Designing a nanobody against a Sphingomonas acetyltransferase

The target is a GNAT family N-acetyltransferase from Sphingomonas: MTIIDDRDNHGKMTHQDMKPDRITFRDECPADAAVIRRAHASHWRAPPGFDLPAALLAPLLDQQHRLQERHIAATHPGADRRMIITDGVAVGRICLNRDARPWQIVDFALVVDAQGLGIGRAVLNAVKDEAARAGAAILLEVARDNARAQAFYHRAGFGPAGGDSGTHFRLMWSIG

The starting nanobody binder, numbered sequentially along its chain: EVQLVESGGGLVQAGGSLRLSCVASGITLELRLLAWYRQPPGNERDWVATILDDLLLYADSVKGRFTVSRDNAKNTLYLQMNSLEPEDTATYYCWDKKRNIWGQGTLVTVSS

A model of the two together, with the target as the first chain:
């Protein structure tokens, strides 16, 4: 499940000149679990009609995060699990499966404080540069009800890949 | 296509029990966030219970009386309702978060 958008902060209508001078990656380690859990939780979207008492949301989100991690480990054991670093701080994670062609973005999430700052676009550009050098296209899946992420990937040059499911669109990027 | 179909509703005396079933087709229920909701006559839909893997959550009004469970082999979500009260009268719906789909509902009427 790919979880990302590079949304503008709707409370800030002015362009900010702050862009990360650069992002870097490092390998995920067990100490990163809290940052990854926060990043996953920050992308939670309550569906219409959802009415869970707020006190029960935290354990639900923790369970969902655990199951997502289990799923990734089972289905993409060779995936490249990278912490996203800006200004020396881990702010999210991208999981990239390069075992076959096309490459696949399996997971892509940022903590709330890192959203809307161009970090997601910078990460995606870095991965696209890697894929171009390797002669690989990139595949991902985005939820049908996640319009912001859909718009983000479309602006980044991803288009329909076919094989959509009832819950997700499949999108692909290739150097053209 | 994907469907959720509830059954097991009916008329029951206060203090009685019912078990509701929600059979899924087109999706596998294992490891999904699933819930039961109910809509009393003339009122809004209320959350009743949630299951996600081995996490079970209940509304305070049903805690201790209702049990949610899932049978993966039968691809069925259950709601066991014990010690029913007239206030439990409602149409009960199952819900799958991932697809954001609802069943058609099954009516439970609890008479005093």
């Amino acid at each position: 499940m790919t979880i990302i958008d590079d949304r503008d902060n709707h409370g800030k209508m002015t362009h900010q000149d702050m862009k990360p001078d650069r992002i870097t990656f490092r390998d995920e380690c067990p100490a990163d679990a809290a940052v990854i859990r926060r990043a996953h939780a920050s992308h939670w979207r309550a569906p219409p009609g959802f009415d869970l008492p707020a006190a029960l949301l935290a354990p639900l989100l923790d369970q969902q995060h655990r199951l997502q991690e289990r799923h990734i480990a089972a289905t993409h054991p060779g995936a490249d699990r990278r912490m996203i670093i800006t200004d020396g701080v881990a702010v999210g994670r991208i999981c990239l499966n390069r075992d076959a062609r096309p490459w696949q973005i399996v997971d892509f999430a940022l903590v709330v404080d890192a959203q809307g700052l161009g970090i997601g676009r910078a990460v995606l550009n870095a991965v696209k540069d890697e894929a171009a050098r390797a002669g690989a296209a990139i595949l991902l899946e985005v939820a049908r009800d996640n319009a912001r992420a859909q718009a983000f990937y479309h602006r980044a040059g991803f288009g329909p890949a076919g094989g959509d499911s009832g819950t997700h669109f499949r999108l692909m990027w290739s150097i053209g | 296509e994907v469907q959720l179909v509830e059954s097991g509703g009916g008329l029951v005396q206060a203090g009685g029990s019912l078990r509701l079933s929600c059979v899924a087709s087109g999706i596998t229920l294992e490891l999904r966030l699933l819930a039961w909701y109910r809509q009393p006559p003339g009122n809004e839909r209320d959350w009743v219970a949630t299951i996600l893997d081995d996490l079970l959550l209940y509304a305070d009004s049903v805690k201790g009386r209702f049990t949610v469970s899932r049978d993966n082999a039968k691809n069925t979500l259950y709601l066991q309702m014990n010690s029913l009260e007239p206030e439990d009268t409602a149409t009960y719906y199952c819900w799958d978060k991932k697809r954001n789909i609802w069943g058609q509902g099954t009516l439970v009427t609890v008479s005093s």

All structures and binding outcomes here are computed by a model, and none comes from an experiment.

What happens when the binder's CDR2 loop takes the substitutions L52->Q/D53->E?

Prediction: The variant ranks lower than the start, which remains the parent sequence. Binder L52 lies against target L60, Q63, Q64 and L67, while D53 forms salt bridges with target R66 and R70. The variant cannot be placed reliably. A polar glutamine may suit those helical leucines poorly, though the longer acid could also contribute.

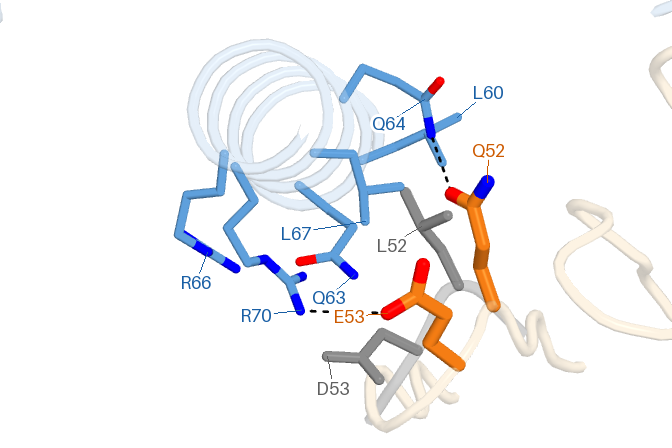
L52->Q/D53->E beside target L60, Q63, Q64, R66, L67 and R70, with old side chains gray, new ones orange and target residues blue. These views use one predicted model apiece and draw its polar contacts as dashes; the description keeps to bonds found in a majority of the models.

How does L31->V/D53->W, spanning CDR1 and CDR2, fare?

Prediction: The calculation disfavors it. Binder L31 only grazes target L67 and R70, whereas replacing D53 removes the charge that pairs with the target's arginines. Tryptophan's bulk may be awkward here, but the new binding position is too uncertain to tell.

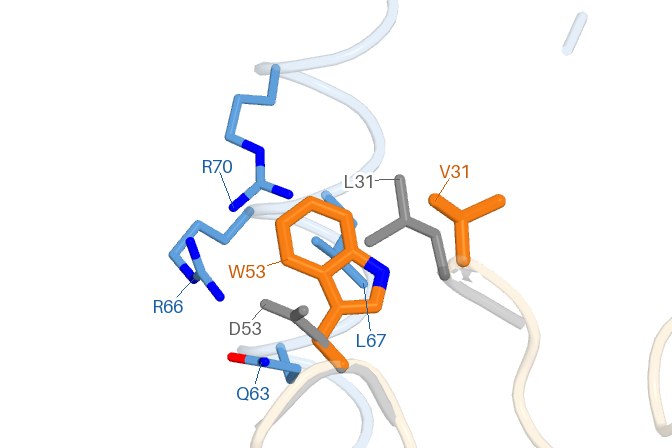
L31->V/D53->W overlaid on the parent's pose, with target Q63, R66, L67 and R70.

What about L31->G/Y58->E, in the same loops?

Prediction: This scores below the parent sequence, with no dependable placement. Both original residues are peripheral, with binder Y58 just brushing target L56, so lost contacts explain little. Glycine's flexibility or the added negative charge might unsettle the loops.

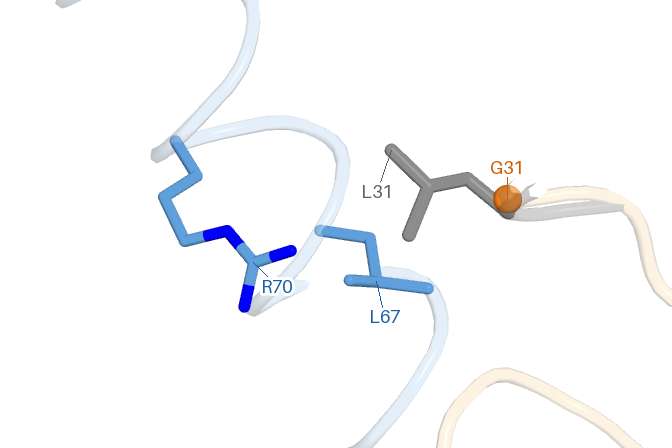
L31->G overlaid on the parent's pose, near target L67 and R70.

What follows from L57->W/W95->D, in CDR2 and CDR3?

Prediction: Predicted affinity is lower, and the complex becomes uncertain. Binder L57 rests against target L56, and W95 against target P47 and F50. Aspartate is probably a poor partner for those nonpolar rings, and tryptophan at 57 may crowd the helix.

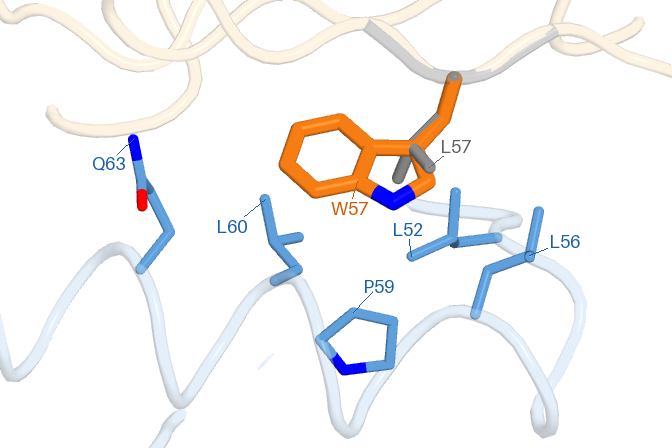
L57->W superimposed on the parent's pose, with target L52, L56, P59, L60 and Q63.

How does the binder respond to K98->D/N100->S in CDR3?

Prediction: It ranks higher and becomes the parent sequence. Binder K98 lay against target T167, which D98 only skims, and S100 gives up N100's faint contact with target P47 and P48. These lighter contacts do not explain the gain. The charge reversal may suit a region containing target R45 and R144, but neither substitution is tested alone.

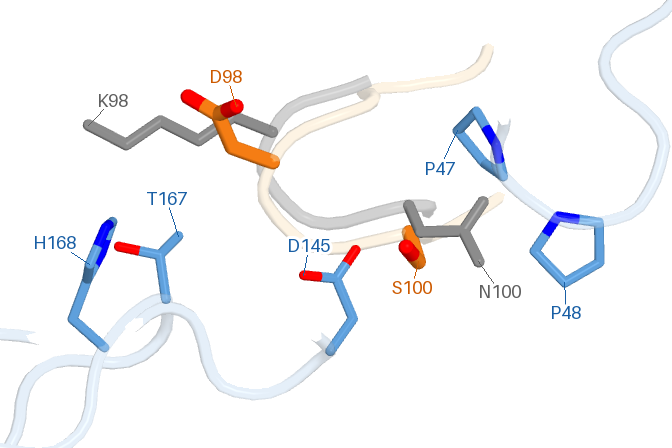
K98->D/N100->S with target P47, P48, D145, T167 and H168.

What does L31->I/L33->F do in CDR1?

Prediction: The pair is predicted to be severely damaging. Binder L33 nestles among target W44, F50 and L60, while L31 hardly reaches target L67. The variant has no trustworthy placement. Since both substitutions stay hydrophobic, shape is the likelier problem, perhaps because phenylalanine overfills the space at 33.

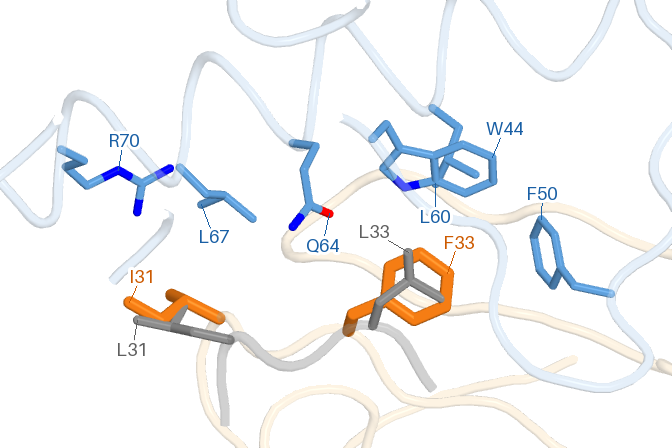
L31->I/L33->F with target W44, F50, L60, Q64, L67 and R70.

Where does D53->Y/R99->G, in CDR2 and CDR3, rank?

Prediction: It scores above the parent sequence, and both substitutions are carried forward. Binder Y53 keeps the contact with target L67 but gives up the salt bridge to R70. G99 loses arginine's hydrogen bond to the backbone of target G166 and only brushes that loop. Target F50 also switches partners, from binder W95 to framework W47. The lost polar contacts appear dispensable, and tyrosine's ring may suit the leucine, though the credit cannot be divided.

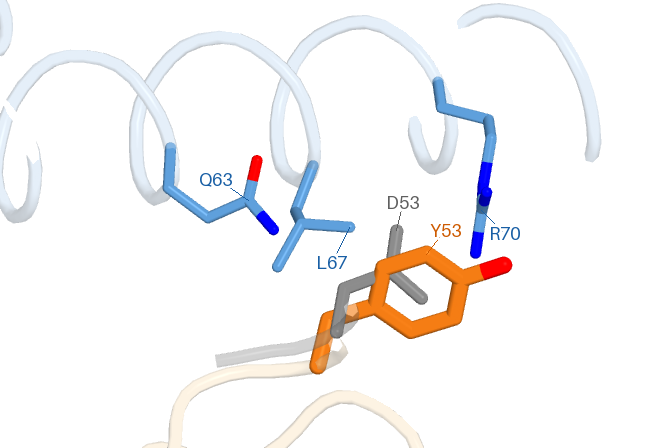
D53->Y beside target Q63, L67 and R70.

What if R32->P/G99->R puts proline in CDR1 and returns arginine to CDR3?

Prediction: This step is strongly disfavored by the calculation, and the binder's position becomes unclear. Binder R32 and G99 make only glancing contact around target T167. Earlier designs docked with R99, so suspicion falls on proline, which could distort the backbone next to binder L33.

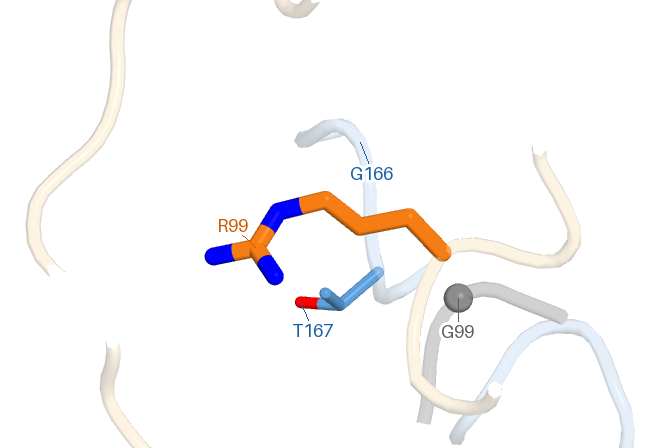
G99->R beside target G166 and T167.

How does L57->F/G99->Q, in CDR2 and CDR3, compare?

Prediction: It ranks far lower, without a reliable docking arrangement. In the parent sequence, binder L57 sits among target L52, L56 and L60. As with tryptophan earlier, an aromatic ring may be too large for this leucine cluster. Glutamine at 99 could also restrict a turn that glycine allows near target G166 and T167.

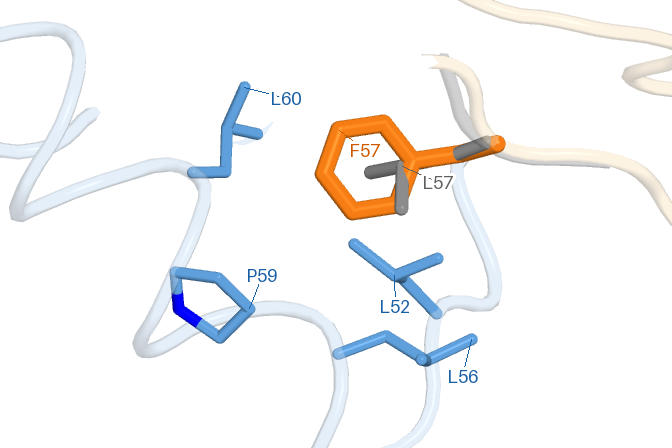
L57->F overlaid on the parent's pose, with target L52, L56, P59 and L60.

What comes of L31->A/Y53->R, in CDR1 and CDR2?

Prediction: Predicted affinity is much lower. Binder Y53 leans on target L67, which L31 touches lightly, and the variant's contacts cannot be assigned with confidence. Arginine would bring positive charge toward target R66 and R70, so repulsion is plausible, although shortening L31 may matter too.

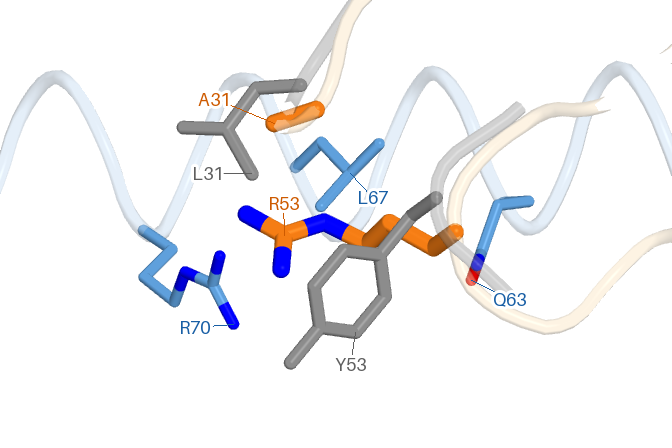
L31->A/Y53->R superimposed on the parent's pose, with target Q63, L67 and R70.

And what of R32->E/L56->T, also in the binder's CDR1 and CDR2?

Prediction: The calculation strongly favors it, making it the new parent sequence. Local contacts offer no explanation: E32 grazes target T167 as R32 did, and binder position 56 has no lasting contact before or after. The gains appear elsewhere. Binder Y37 hydrogen-bonds to the backbone of target P48, W95 settles against that proline, and D98 forms a salt bridge with target R45. The substitutions may act indirectly, through overall charge or loop positioning.

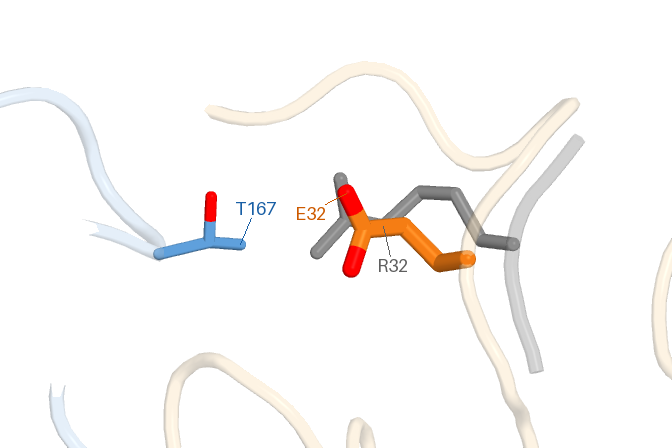
R32->E beside target T167.

What is the effect of L57->I/D98->A, in CDR2 and CDR3?

Prediction: The pair is predicted to be tolerated, ranking about level, and the parent sequence is kept. Binder I57 meets target L52 where L57 met L60. A98 loses the salt bridge to target R45 and the packing against A143 and H168, but retains contact with T167 and backbone-to-backbone hydrogen bonds with R144 and D145. Removing an acid from beside target D145 may offset the losses.

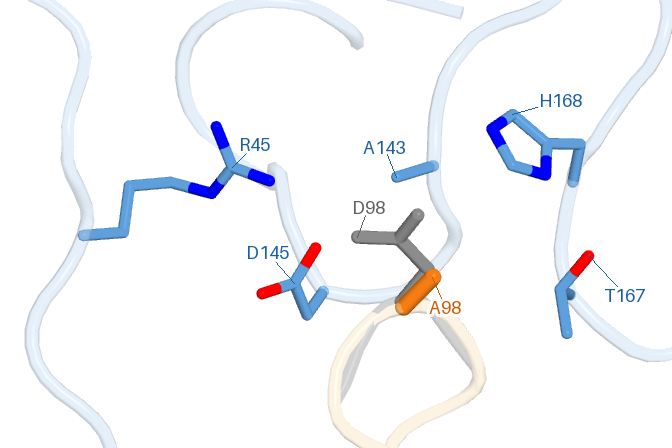
D98->A with target R45, A143, D145, T167 and H168.

What happens when D98->Q/G99->D moves the acid one place along CDR3?

Prediction: The variant scores far below the parent sequence, and the binder shifts. Q98 still meets target T167 and hydrogen-bonds to the G166 backbone, but the R45 salt bridge and the backbone pairing with R144 and D145 disappear. D99 finds no stable partner. Binder Y37 moves its hydrogen bonding from target P48 to G49 and D51. Since the alanine variant also lacks the salt bridge, the lost backbone pairing seems the more likely cost.

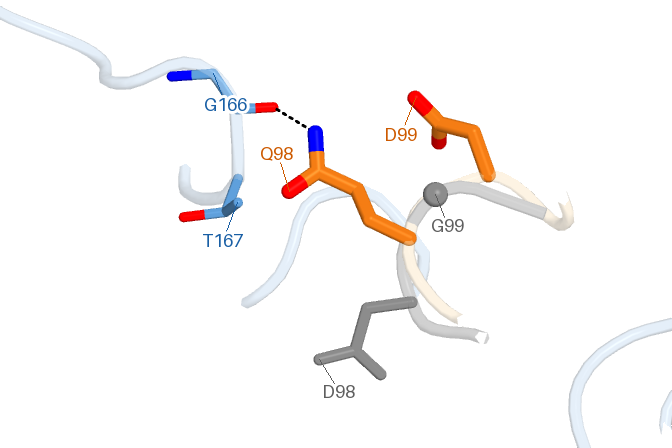
D98->Q/G99->D near target G166 and T167, with the parent binder overlaid on the new pose.

How do tryptophans fare in CDR2 and CDR3, as L52->W/K97->W?

Prediction: They are predicted to be highly damaging, leaving no well-defined complex. Binder L52 fits along the target helix from L60 to L67, its backbone hydrogen-bonded to Q63. Binder K97 lies against target W44 and P47, bonds to the R45 backbone and forms a salt bridge with D145. Tryptophan cannot supply that charge and may be too bulky at either site.

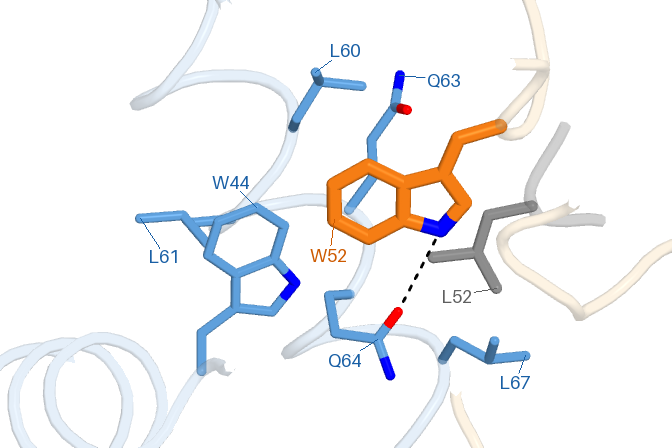
L52->W with target W44, L60, L61, Q63, Q64 and L67.

What does Y53->Q/D98->H bring to those same loops?

Prediction: This step ranks lower. Binder Q53 still contacts target L67, and H98 keeps the packing and backbone pairing of D98. However, the salt bridge to target R45 goes, as does the hydrogen bond from binder L52's backbone to target Q63. Because the alanine variant manages without that salt bridge, a poorer fit along the helix is a reasonable inference.

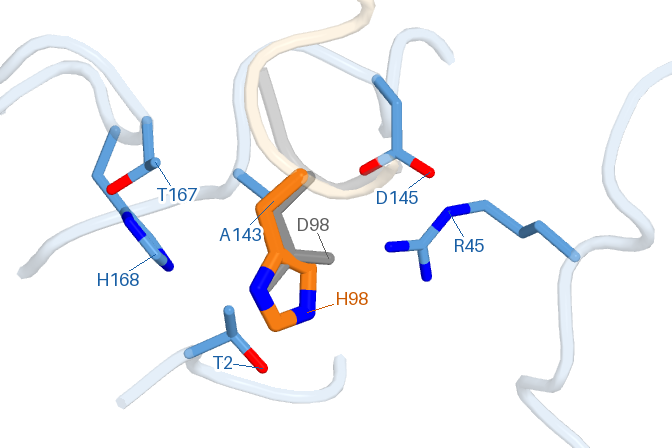
D98->H with target R45, A143, D145, T167 and H168.

The best design overall carries R32->E/D53->Y/L56->T/K98->D/R99->G/N100->S, ranks far above the start and has a confidently predicted interface: EVQLVESGGGLVQAGGSLRLSCVASGITLELELLAWYRQPPGNERDWVATILYDLTLYADSVKGRFTVSRDNAKNTLYLQMNSLEPEDTATYYCWDKDGSIWGQGTLVTVSS

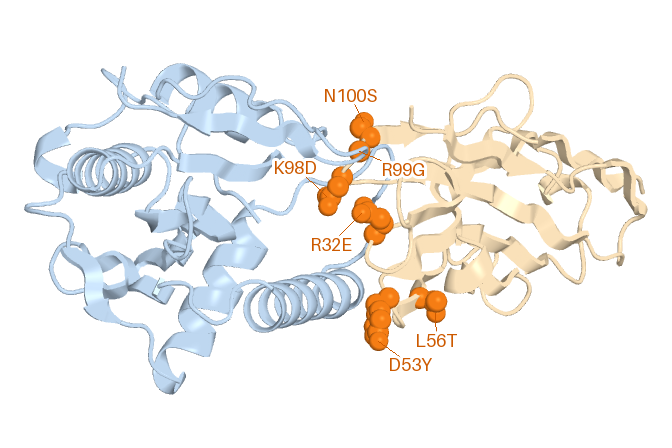
The final complex, with the target pale blue, the binder pale orange and side chains that differ from the start as orange spheres.

Against this target, the predictions favor moderately sized aliphatic side chains at binder positions 33, 52, 55 and 57, covering target W44 and the helix around L60. Beside them, binder Y53 meets target L67 and D54 hydrogen-bonds to Q63. The binder's aromatic Y37, W47 and W95 engage the target loop from P47 to L52.

In CDR3, the favored arrangement has lysine at 97 reaching target D145, and position 98 paired with the backbone of target R144 and D145. Aspartate or alanine appears to serve at 98, with glycine and serine following. Binder E32 and T56 are favored together despite little direct contact.

Judging from paired substitutions, the predictions argue against aromatic bulk at binder positions 33, 52, 57 and 97, glutamine at 52, arginine at 53, proline at 32, an acid at 95, and changes that break CDR3's backbone pairing with the target.